# Side-chain changes in a nanobody designed against dipeptidase E

The target is dipeptidase E, an S51 family peptidase from Erysipelotrichales; the sequence used may represent one domain of it. The site consists mainly of strands and loops near the C-terminus, with some helical residues from near the N-terminus.

Target sequence: MNILLSSYDFHEEWAQDIIRPLLHQDMKVVVIPFSFDEKEVKTVDDYDQHYGVHGQHIPYILRPFHYYGIDDIEFVDYFRDDKETVQKKVMSADILFFTGGLPDQYFERLKQFELIPLIQKSSALIIGASAGAMIQFDHYHITPDDDYPEYHYQKGLGLVSGFEIEVHYCHSPVQDMGIQRVIEEKGLPTYTVANDGGILCYQDKLIPFGNAYLVNNSEDKEIFF

Starting nanobody (VHH): QVQLVESGGGVVQTGDSLMLSCTVSGHNFSTLDLGWFRQTPRKQREFVAAIMKDDGLTIYGNSVKGRFTVSRDNAKNMVYLRMNSLKPEDTAVYFCAVLLRPLGTINLAEDYDYWGQGTQVTVSS

Backbone model:
Amino acid sequence: MNILLSSYDFHEEWAQDIIRPLLHQDMKVVVIPFSFDEKEVKTVDDYDQHYGVHGQHIPYILRPFHYYGIDDIEFVDYFRDDKETVQKKVMSADILFFTGGLPDQYFERLKQFELIPLIQKSSALIIGASAGAMIQFDHYHITPDDDYPEYHYQKGLGLVSGFEIEVHYCHSPVQDMGIQRVIEEKGLPTYTVANDGGILCYQDKLIPFGNAYLVNNSEDKEIFF
Amino acid sequence: QVQLVESGGGVVQTGDSLMLSCTVSGHNFSTLDLGWFRQTPRKQREFVAAIMKDDGLTIYGNSVKGRFTVSRDNAKNMVYLRMNSLKPEDTAVYFCAVLLRPLGTINLAEDYDYWGQGTQVTVSS
């Protein structure tokens, strides 16, 4: 099972009915916070300001899991954990959590620790927001923004395929142009996912919840009459 | 090849309960994802509930959650919709449907492959 989010706020009312049945208080969460920007995080001290025990992202990552009564939450440490430790933590998870940030740098760091085959074979519930949602795809589009000025495609983990998502959807012209372009170039079903939206990939079916919608449906009018 | 037959519709009063049944034939029932939809005149079909194969995960539309319960009996090839605390706004033709297509969207009527003929539910005030 894969959960594709734009924000960490999956404890809020818009997500509770979908998320609550999937979570059990005895589950172990492993957070893989490898999405950080190399321009902002150069040293272990920089890393600690983001993902150390008092790091700026920690309260926002912990809050949704604590809401569901999950307290067994472990972080992979990019600077302190060796490869064998990282791999053991990842294999121990009932839930793998993928953070937001830069998805291409994320993918390269996952590759650095040889995690890609382990994640692909994992039976864990995989939850990711923003970059952490996008990297779950085999390939995904990047709508231009401050971090990526050019429209392009990136390779991901290959956990999900056959559709596209636009995260942080807010009806901007740039996002709408990016969506239309991927529909024209790939011909895949494309979903908008707002900060209060998500998609559950359950077996071979898609379950959008909150503010998440399919763009440009393929219509088969004979089926509905 | 798949056939669906709904039953259990009727006329009830506000606050009543009703259970709809759907018999499914022509496929291995235990492998089917099943949905309930409803339609009023001149409106699009509204998602009501779904029940997934295997673990039986249930999904509900916002207008019915807490009042309706979907269930399945794989031995009888049946899916059920129990409707409690019925309101006049629940008046509709209710359809059961099968979702087979890969990457089908569970709450999107256009993605469902096979449909029953529907059963009328009328809730009087």
């Amino acid at each position: 099972m894969n959960i594709l989010l734009s924000s960490y706020d999956f404890h809020e009312e818009w997500a509770q009915d979908i998320i609550r049945p999937l979570l059990h208080q005895d589950m172990k969460v492993v957070v893989i916070p490898f999405s950080f920007d190399e321009k902002e995080v150069k040293t272990v001290d920089d890393y600690d300001q983001h993902y150390g025990v008092h790091g700026q992202h920690i309260p926002y990552i912990l809050r949704p899991f604590h809401y569901y009564g999950i307290d067994d939450i472990e972080f992979v440490d990019y600077f302190r954990d060796d490869k064998e430790t990282v791999q053991k933590k990842v294999m121990s998870a009932d839930i793998l959590f993928f953070t937001g940030g830069l998805p291409d740098q994320y993918f390269e760091r996952l590759k650095q620790f040889e995690l890609i085959p382990l994640i692909q074979k994992s039976s864990a519930l995989i939850i990711g927001a923003s970059a952490g949602a996008m990297i779950q795809f085999d390939h995904y589009h990047i709508t231009p923004d401050d971090d990526y000025p050019e429209y392009h495609y990136q390779k991901g983990l290959g956990l999900v395929s056959g559709f596209e998502i636009e995260v942080h959807y807010c009806h901007s012209p740039v996002q709408d142009m990016g969506i239309q372009r991927v529909i024209e170039e790939k011909g895949l079903p494309t979903y908008t996912v707002a900060n209060d939206g998500g998609i559950l990939c359950y077996q071979d079916k898609l379950i959008p919840f909150g503010n998440a919608y399919l763009v440009n449906n393929s219509e088969d009018k004979e089926i509905f009459f | 090849q798949v056939q669906l037959v709904e039953s259990g519709g009727g006329v009830v009063q506000t606050g009543d309960s009703l259970m709809l049944s759907c018999t499914v034939s022509g496929h291995n029932f235990s492998t089917l994802d099943l949905g309930w939809f409803r339609q009023t005149p001149r409106k699009q079909r509204e998602f009501v509930a779904a029940i997934m194969k295997d673990d039986g995960l249930t999904i509900y539309g916002n207008s019915v959650k807490g009042r309706f319960t979907v269930s399945r009996d794989n031995a009888k090839n049946m899916v059920y919709l129990r409707m409690n605390s019925l309101k006049p706004e629940d008046t509709a033709v209710y359809f059961c449907a099968v979702l087979l297509r890969p990457l089908g969207t569970i709450n999107l009527a256009e993605d469902y492959d096979y449909w029953g003929q529907g059963t009328q539910v009328t809730v009087s005030s």

None of these binders has been made or assayed, so every structure and binding effect is a prediction. Numbering runs sequentially along each chain rather than following an antibody scheme.

In the starting model, the binder's CDR2 loop covers target Tyr202, while CDR3 forms backbone hydrogen bonds with target Asp204 and Leu206. Binder Asp33 and Lys65 make salt bridges to target Lys205 and Asp17, respectively. Each binder mutant is built from and compared with the current lead, the best design so far.

## p.Asn28Thr + p.Arg101Lys

Asn28 in CDR1 has no stable target contact, and Arg101 in CDR3 only grazes target Asp204 and Lys205. Changing both gives a predicted gain, and the mutant becomes the current lead. The new residues are no more engaged than the old, but binder Asp55 acquires a hydrogen bond to target Tyr202. The benefit may be indirect, and neither change can be credited alone.

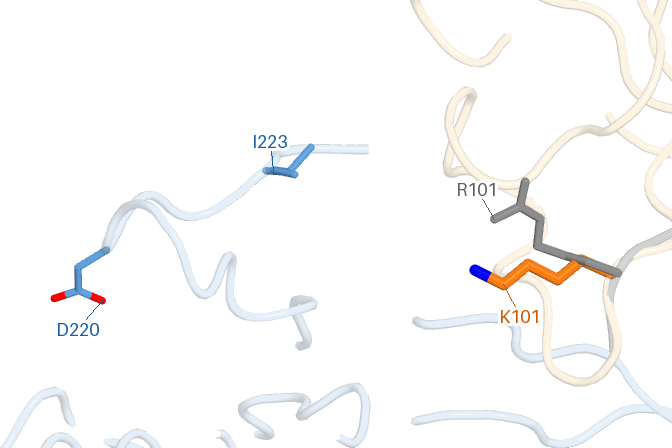
The p.Arg101Lys change with target Asp220 and Ile223; close-ups show the old side chain gray, the new one orange and target residues blue. These views use one predicted model apiece and draw its polar contacts as dashes; some don't hold up in repeat predictions, and the text doesn't count them.

## p.Ile59Tyr

Ile59 in CDR2 rests against target Ile18 and Ile207. Tyrosine here is predicted to weaken binding greatly, and the change is dropped. The mutant cannot be placed reliably on the target, possibly because a long, polar-tipped ring fits this aliphatic patch poorly.

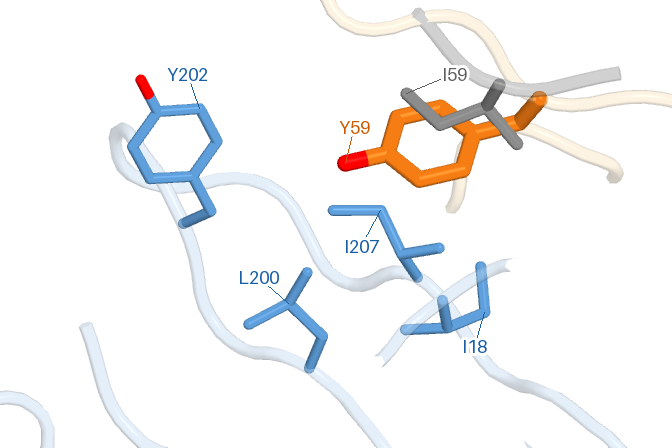
The p.Ile59Tyr change with target Ile18, Leu200, Tyr202 and Ile207.

## p.Leu57Ile

Leu57 in CDR2 lies against target Tyr202. The isoleucine mutant is about equal by the score, so the current lead stands. Ile57 keeps the contact, suggesting that this aromatic surface accepts either branching pattern.

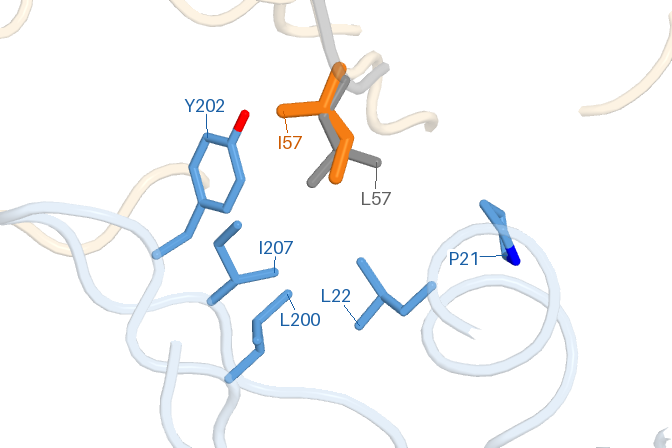
The p.Leu57Ile change with target Pro21, Leu22, Leu200, Tyr202 and Ile207.

## p.Lys53Arg + p.Leu103Ala

Lys53 in CDR2 hydrogen-bonds to target Gln203 and forms a salt bridge with Asp204, close to the target's like-charged Lys205. Leu103 in CDR3 covers target Gly162 and bonds backbone to backbone with Asp204. The result is a large predicted loss, and neither change is kept. No dependable binding geometry emerges. Alanine removes hydrophobic bulk and arginine enlarges the charged group; either could be responsible.

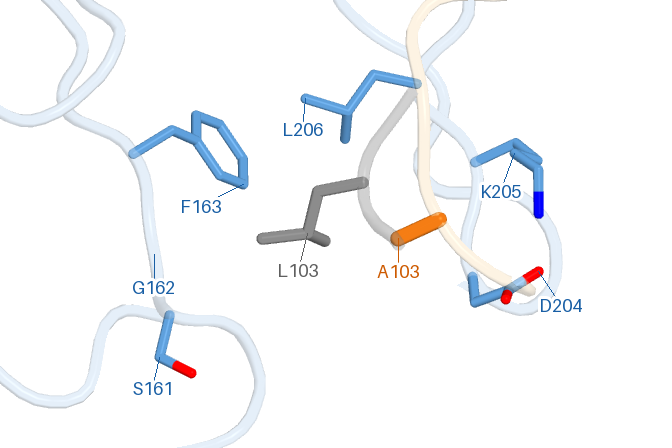
The p.Leu103Ala change, superimposed on the earlier design's pose, with target Ser161 to Phe163 and Asp204 to Leu206.

## p.Leu108Ile

Leu108 in CDR3 contacts target Ile223. With isoleucine in its place, the mutant is far superior by the score and becomes the current lead. Ile108 only brushes target Leu214, although later models of this design show firmer packing there. Branching nearer the backbone may steady the loop, but the contacts do not explain so large an effect.

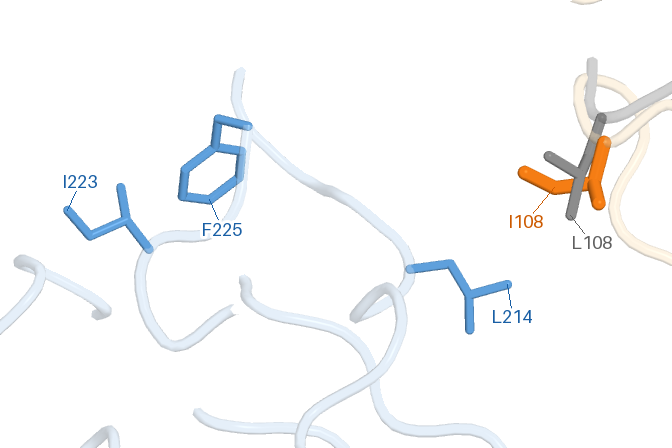
The p.Leu108Ile change with target Leu214, Ile223 and Phe225.

## p.Gly56Ile

Gly56 in CDR2 makes no persistent contact with the target. Isoleucine is predicted to strengthen binding and is carried forward. It lightly touches target Tyr202, which binder Asp54 now packs against and hydrogen-bonds. Target Asp204 is relieved of a like-charged neighbor, binder Asp33, but loses its salt bridge to binder Lys53; binder Ile59 also leaves target Ile18. Replacing flexible glycine plausibly resettles the loop around the tyrosine.

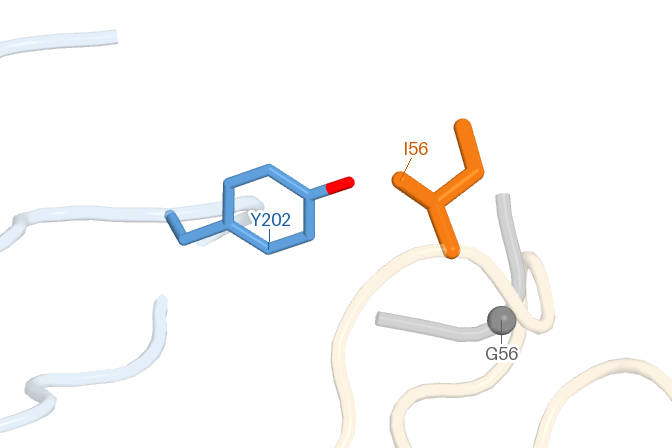
The p.Gly56Ile change with target Tyr202.

## p.Met52Ile + p.Leu103Met

Met52 in CDR2 spans target Tyr202, Lys205 and Ile207, while Leu103 sits on target Gly162. This mutant is far inferior by the score and is discarded. Ile52 meets target Tyr202 and Gln203 only. Met103 retains the backbone bond but moves onto target Phe163, Asp204 and Leu206. Shorter reach at position 52 may contribute, though the two effects are not separated.

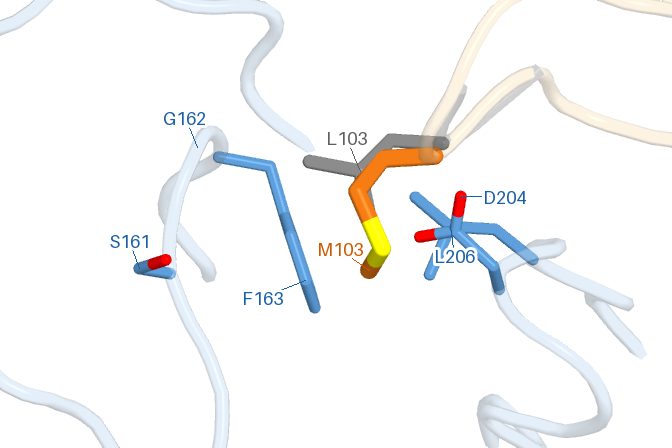
The p.Leu103Met change with target Ser161, Gly162, Phe163, Asp204 and Leu206.

## p.Leu100Ser + p.Gly104Thr

Within CDR3, Leu100 skims target Lys205 and Gly104 shares a backbone hydrogen bond with target Leu206. A large predicted loss follows, leaving the current lead in place. Ser100 has no lasting contact, and Thr104 bonds to the backbones of both target Asp204 and Leu206. However, binder Met52, Lys65 and Leu103 lose target Ile207, Asp17 and Gly162, respectively. The binder apparently shifts, at a cost the added hydrogen bond does not repay.

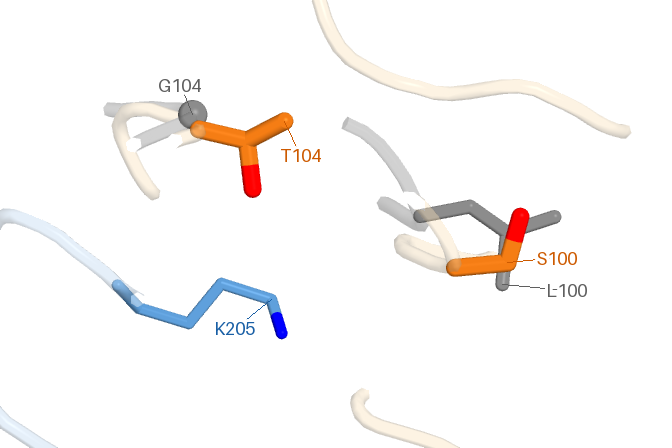
The p.Leu100Ser + p.Gly104Thr changes with target Lys205.

## p.Ile59Leu + p.Ile108Arg

Ile59 in CDR2 and Ile108 in CDR3 pack against target Ile207 and Leu214, respectively. Together the changes are predicted to weaken binding sharply and are not retained. Both contacts survive, and Leu59 also reaches target Ile18, so lost contacts are no explanation. Placing arginine's charge beside a hydrophobic residue is one possible cost.

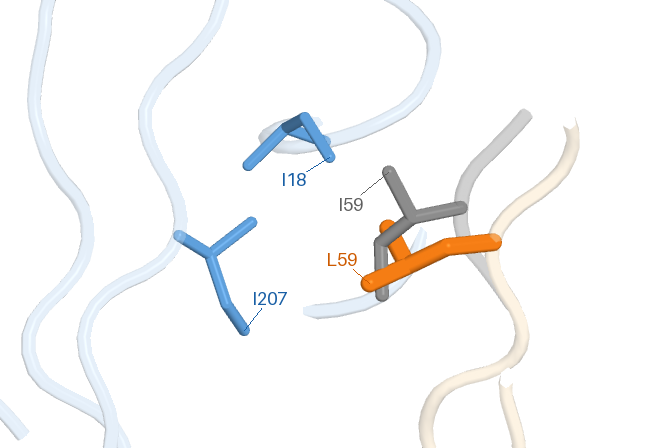
The p.Ile59Leu change with target Ile18 and Ile207.

## p.Thr58Lys + p.Ile108Leu

Thr58 in CDR2 has no regular partner on the target, whereas Ile108 adjoins target Leu214. The mutant is inferior by the score and is set aside. Lys58 remains unengaged and Leu108 still meets Leu214. The contacts reveal little, but the result agrees with the earlier preference for isoleucine. Binder Asp33 also returns close to target Asp204, which may add repulsion.

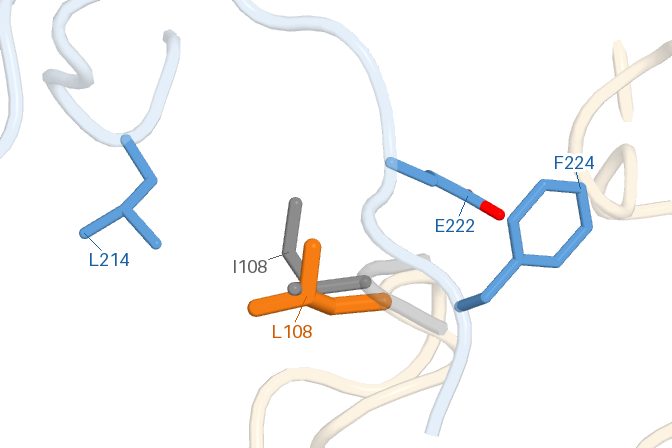
The p.Ile108Leu change with target Leu214, Glu222 and Phe224.

## p.Met52Val

Here Met52, which bridges target Tyr202, Lys205 and Ile207, changes alone. Valine brings a predicted loss, so methionine stays. Val52 reaches only Tyr202, and binder Leu57 loses its own contact with that ring. As with isoleucine, a shorter, branched side chain seems unable to cover the surface that flexible methionine does.

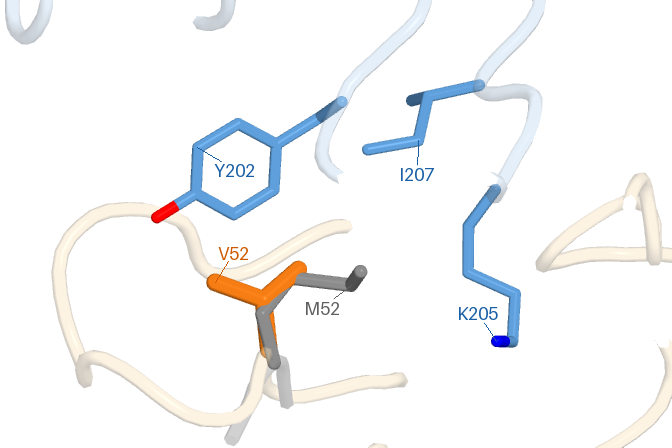
The p.Met52Val change with target Tyr202, Lys205 and Ile207.

## p.Leu99Lys

Leu99 in CDR3 lies against target Lys205. The lysine mutant is far inferior by the score and is rejected. Its placement is too uncertain for contacts to be read. A likely cause is repulsion, since a positive charge replaces a nonpolar neighbor of the target lysine.

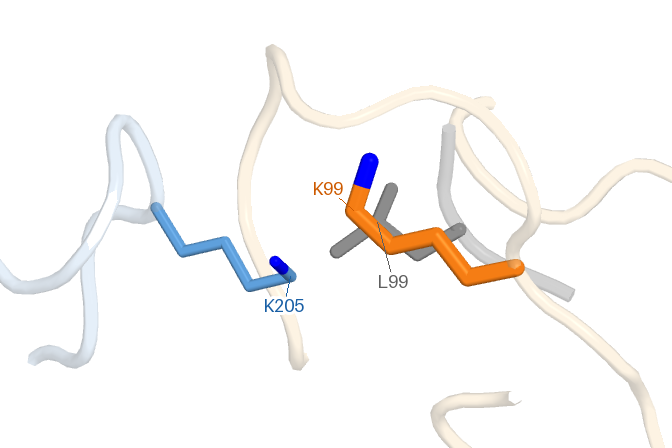
The p.Leu99Lys change with target Lys205.

## p.Pro102Ile

Pro102 in CDR3 makes marginal contact with target Asp204. Isoleucine leaves predicted binding essentially unchanged and is not adopted. Its contact is equally slight, suggesting that this position adds little packing and does not require proline's rigid ring.

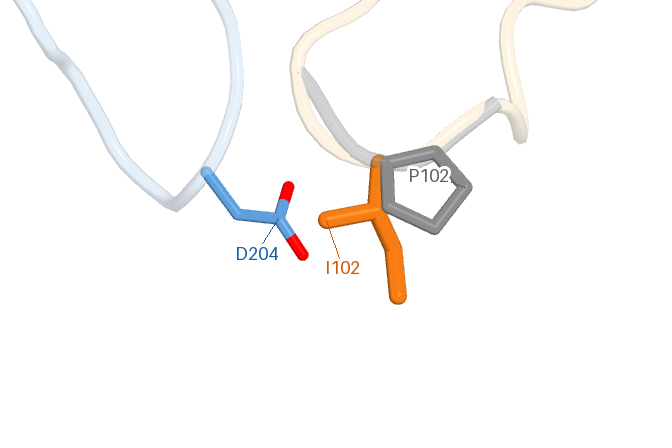
The p.Pro102Ile change with target Asp204.

## p.Pro102Arg + p.Gly104Leu

Pro102 just reaches target Asp204, and nearby Gly104 pairs with the backbone of target Leu206. The two changes are predicted to weaken binding severely, and the current lead is kept. The model settles on no convincing complex. Crowding at position 104 would fit both this and the threonine mutant, but neither isolates that position.

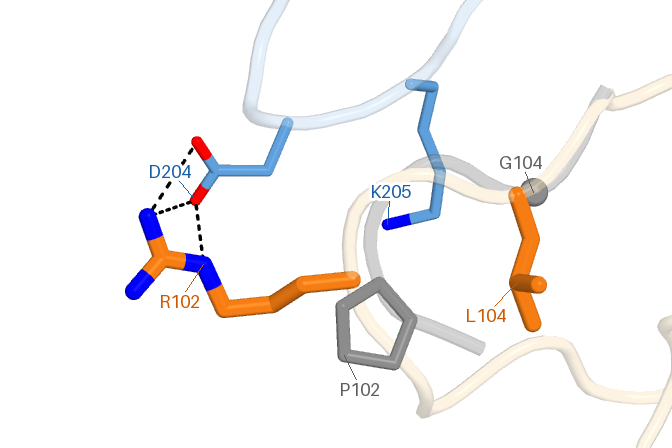
The p.Pro102Arg + p.Gly104Leu changes with target Asp204 and Lys205.

## p.Asn107Thr + p.Ile108Leu

In CDR3, Asn107 grazes target Pro208 and Ile108 rests on target Leu214. The pair produces a large predicted loss and is dropped. Thr107 grazes the same proline, while Leu108 touches target Leu214 and Phe225 only lightly. Binder Ile59 and Lys65 gain packing with target Ile18 and Asp17, respectively. Losing Ile108 probably contributes, although a cost from Thr107 cannot be excluded.

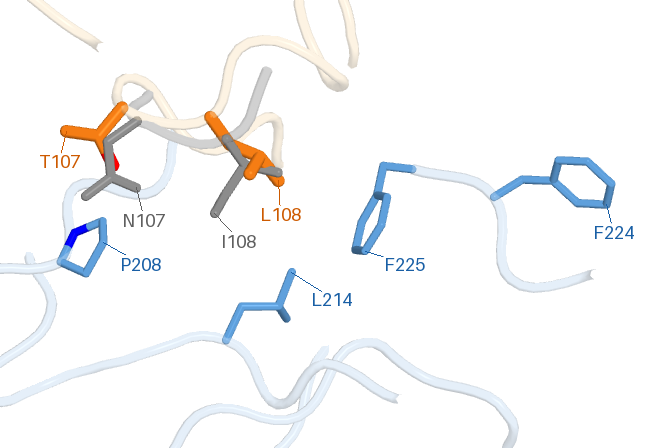
The p.Asn107Thr + p.Ile108Leu changes with target Pro208, Leu214, Phe224 and Phe225.

## p.Lys53Ile

In the current lead, Lys53 of CDR2 leans on target Gln203, near the positive charge of target Lys205. Isoleucine is predicted to weaken binding greatly, so lysine remains. Ile53 hardly reaches Gln203. The length and polarity of lysine appear to matter more than any relief from repulsion.

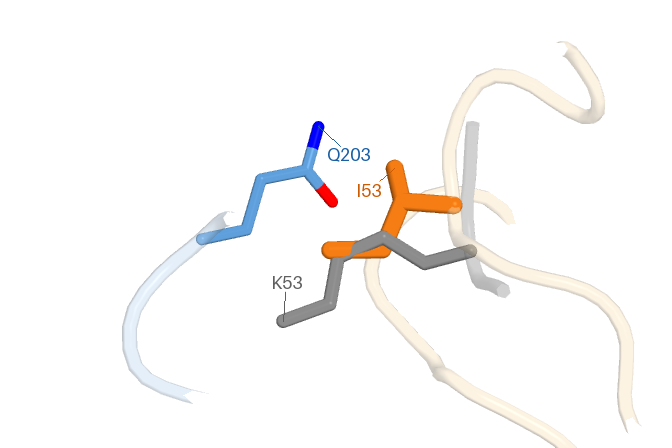
The p.Lys53Ile change with target Gln203.

## The final design: p.Asn28Thr + p.Gly56Ile + p.Arg101Lys + p.Leu108Ile

The best design overall carries these four changes and is far superior to the starting nanobody by the score. Its interface is modelled with confidence.

Final sequence: QVQLVESGGGVVQTGDSLMLSCTVSGHTFSTLDLGWFRQTPRKQREFVAAIMKDDILTIYGNSVKGRFTVSRDNAKNMVYLRMNSLKPEDTAVYFCAVLLKPLGTINIAEDYDYWGQGTQVTVSS

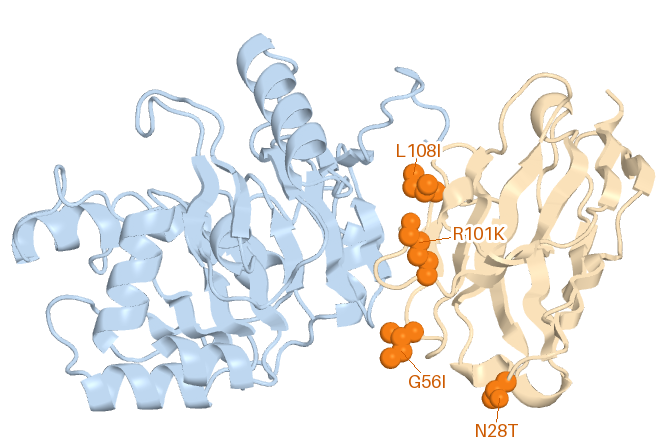
The final complex, with the target pale blue, the binder pale orange and side chains that differ from the start as orange spheres.

## What the target asks of a binder

The predictions favor a CDR3 that pairs with the target backbone, joining binder Leu103 to target Asp204, and binder Gly104 and Ile106 to target Leu206. Further along, they prefer isoleucine to leucine at binder position 108, beside target Leu214. Binder Thr105 hydrogen-bonds to target Tyr191, binder Glu110 meets target Phe224, and binder Asp33 and Lys65 keep their salt bridges, though no mutant tests these four residues.

In CDR2, the favored arrangement surrounds target Tyr202 with a long, flexible Met52, a hydrogen-bonding Asp54 and either leucine or isoleucine at 57, helped by isoleucine in place of glycine at 56. It also keeps binder Lys53 against target Gln203, aliphatic Ile59 against target Ile207 and, from CDR3, nonpolar Leu99 against target Lys205.

The predictions argue against valine at binder position 52, isoleucine at 53, tyrosine at 59 and lysine at 99. Replacing Leu103 or Gly104 also looks unfavorable, on the weaker evidence of paired changes. They favor preserving this core and adjusting its margins, where every retained change lies.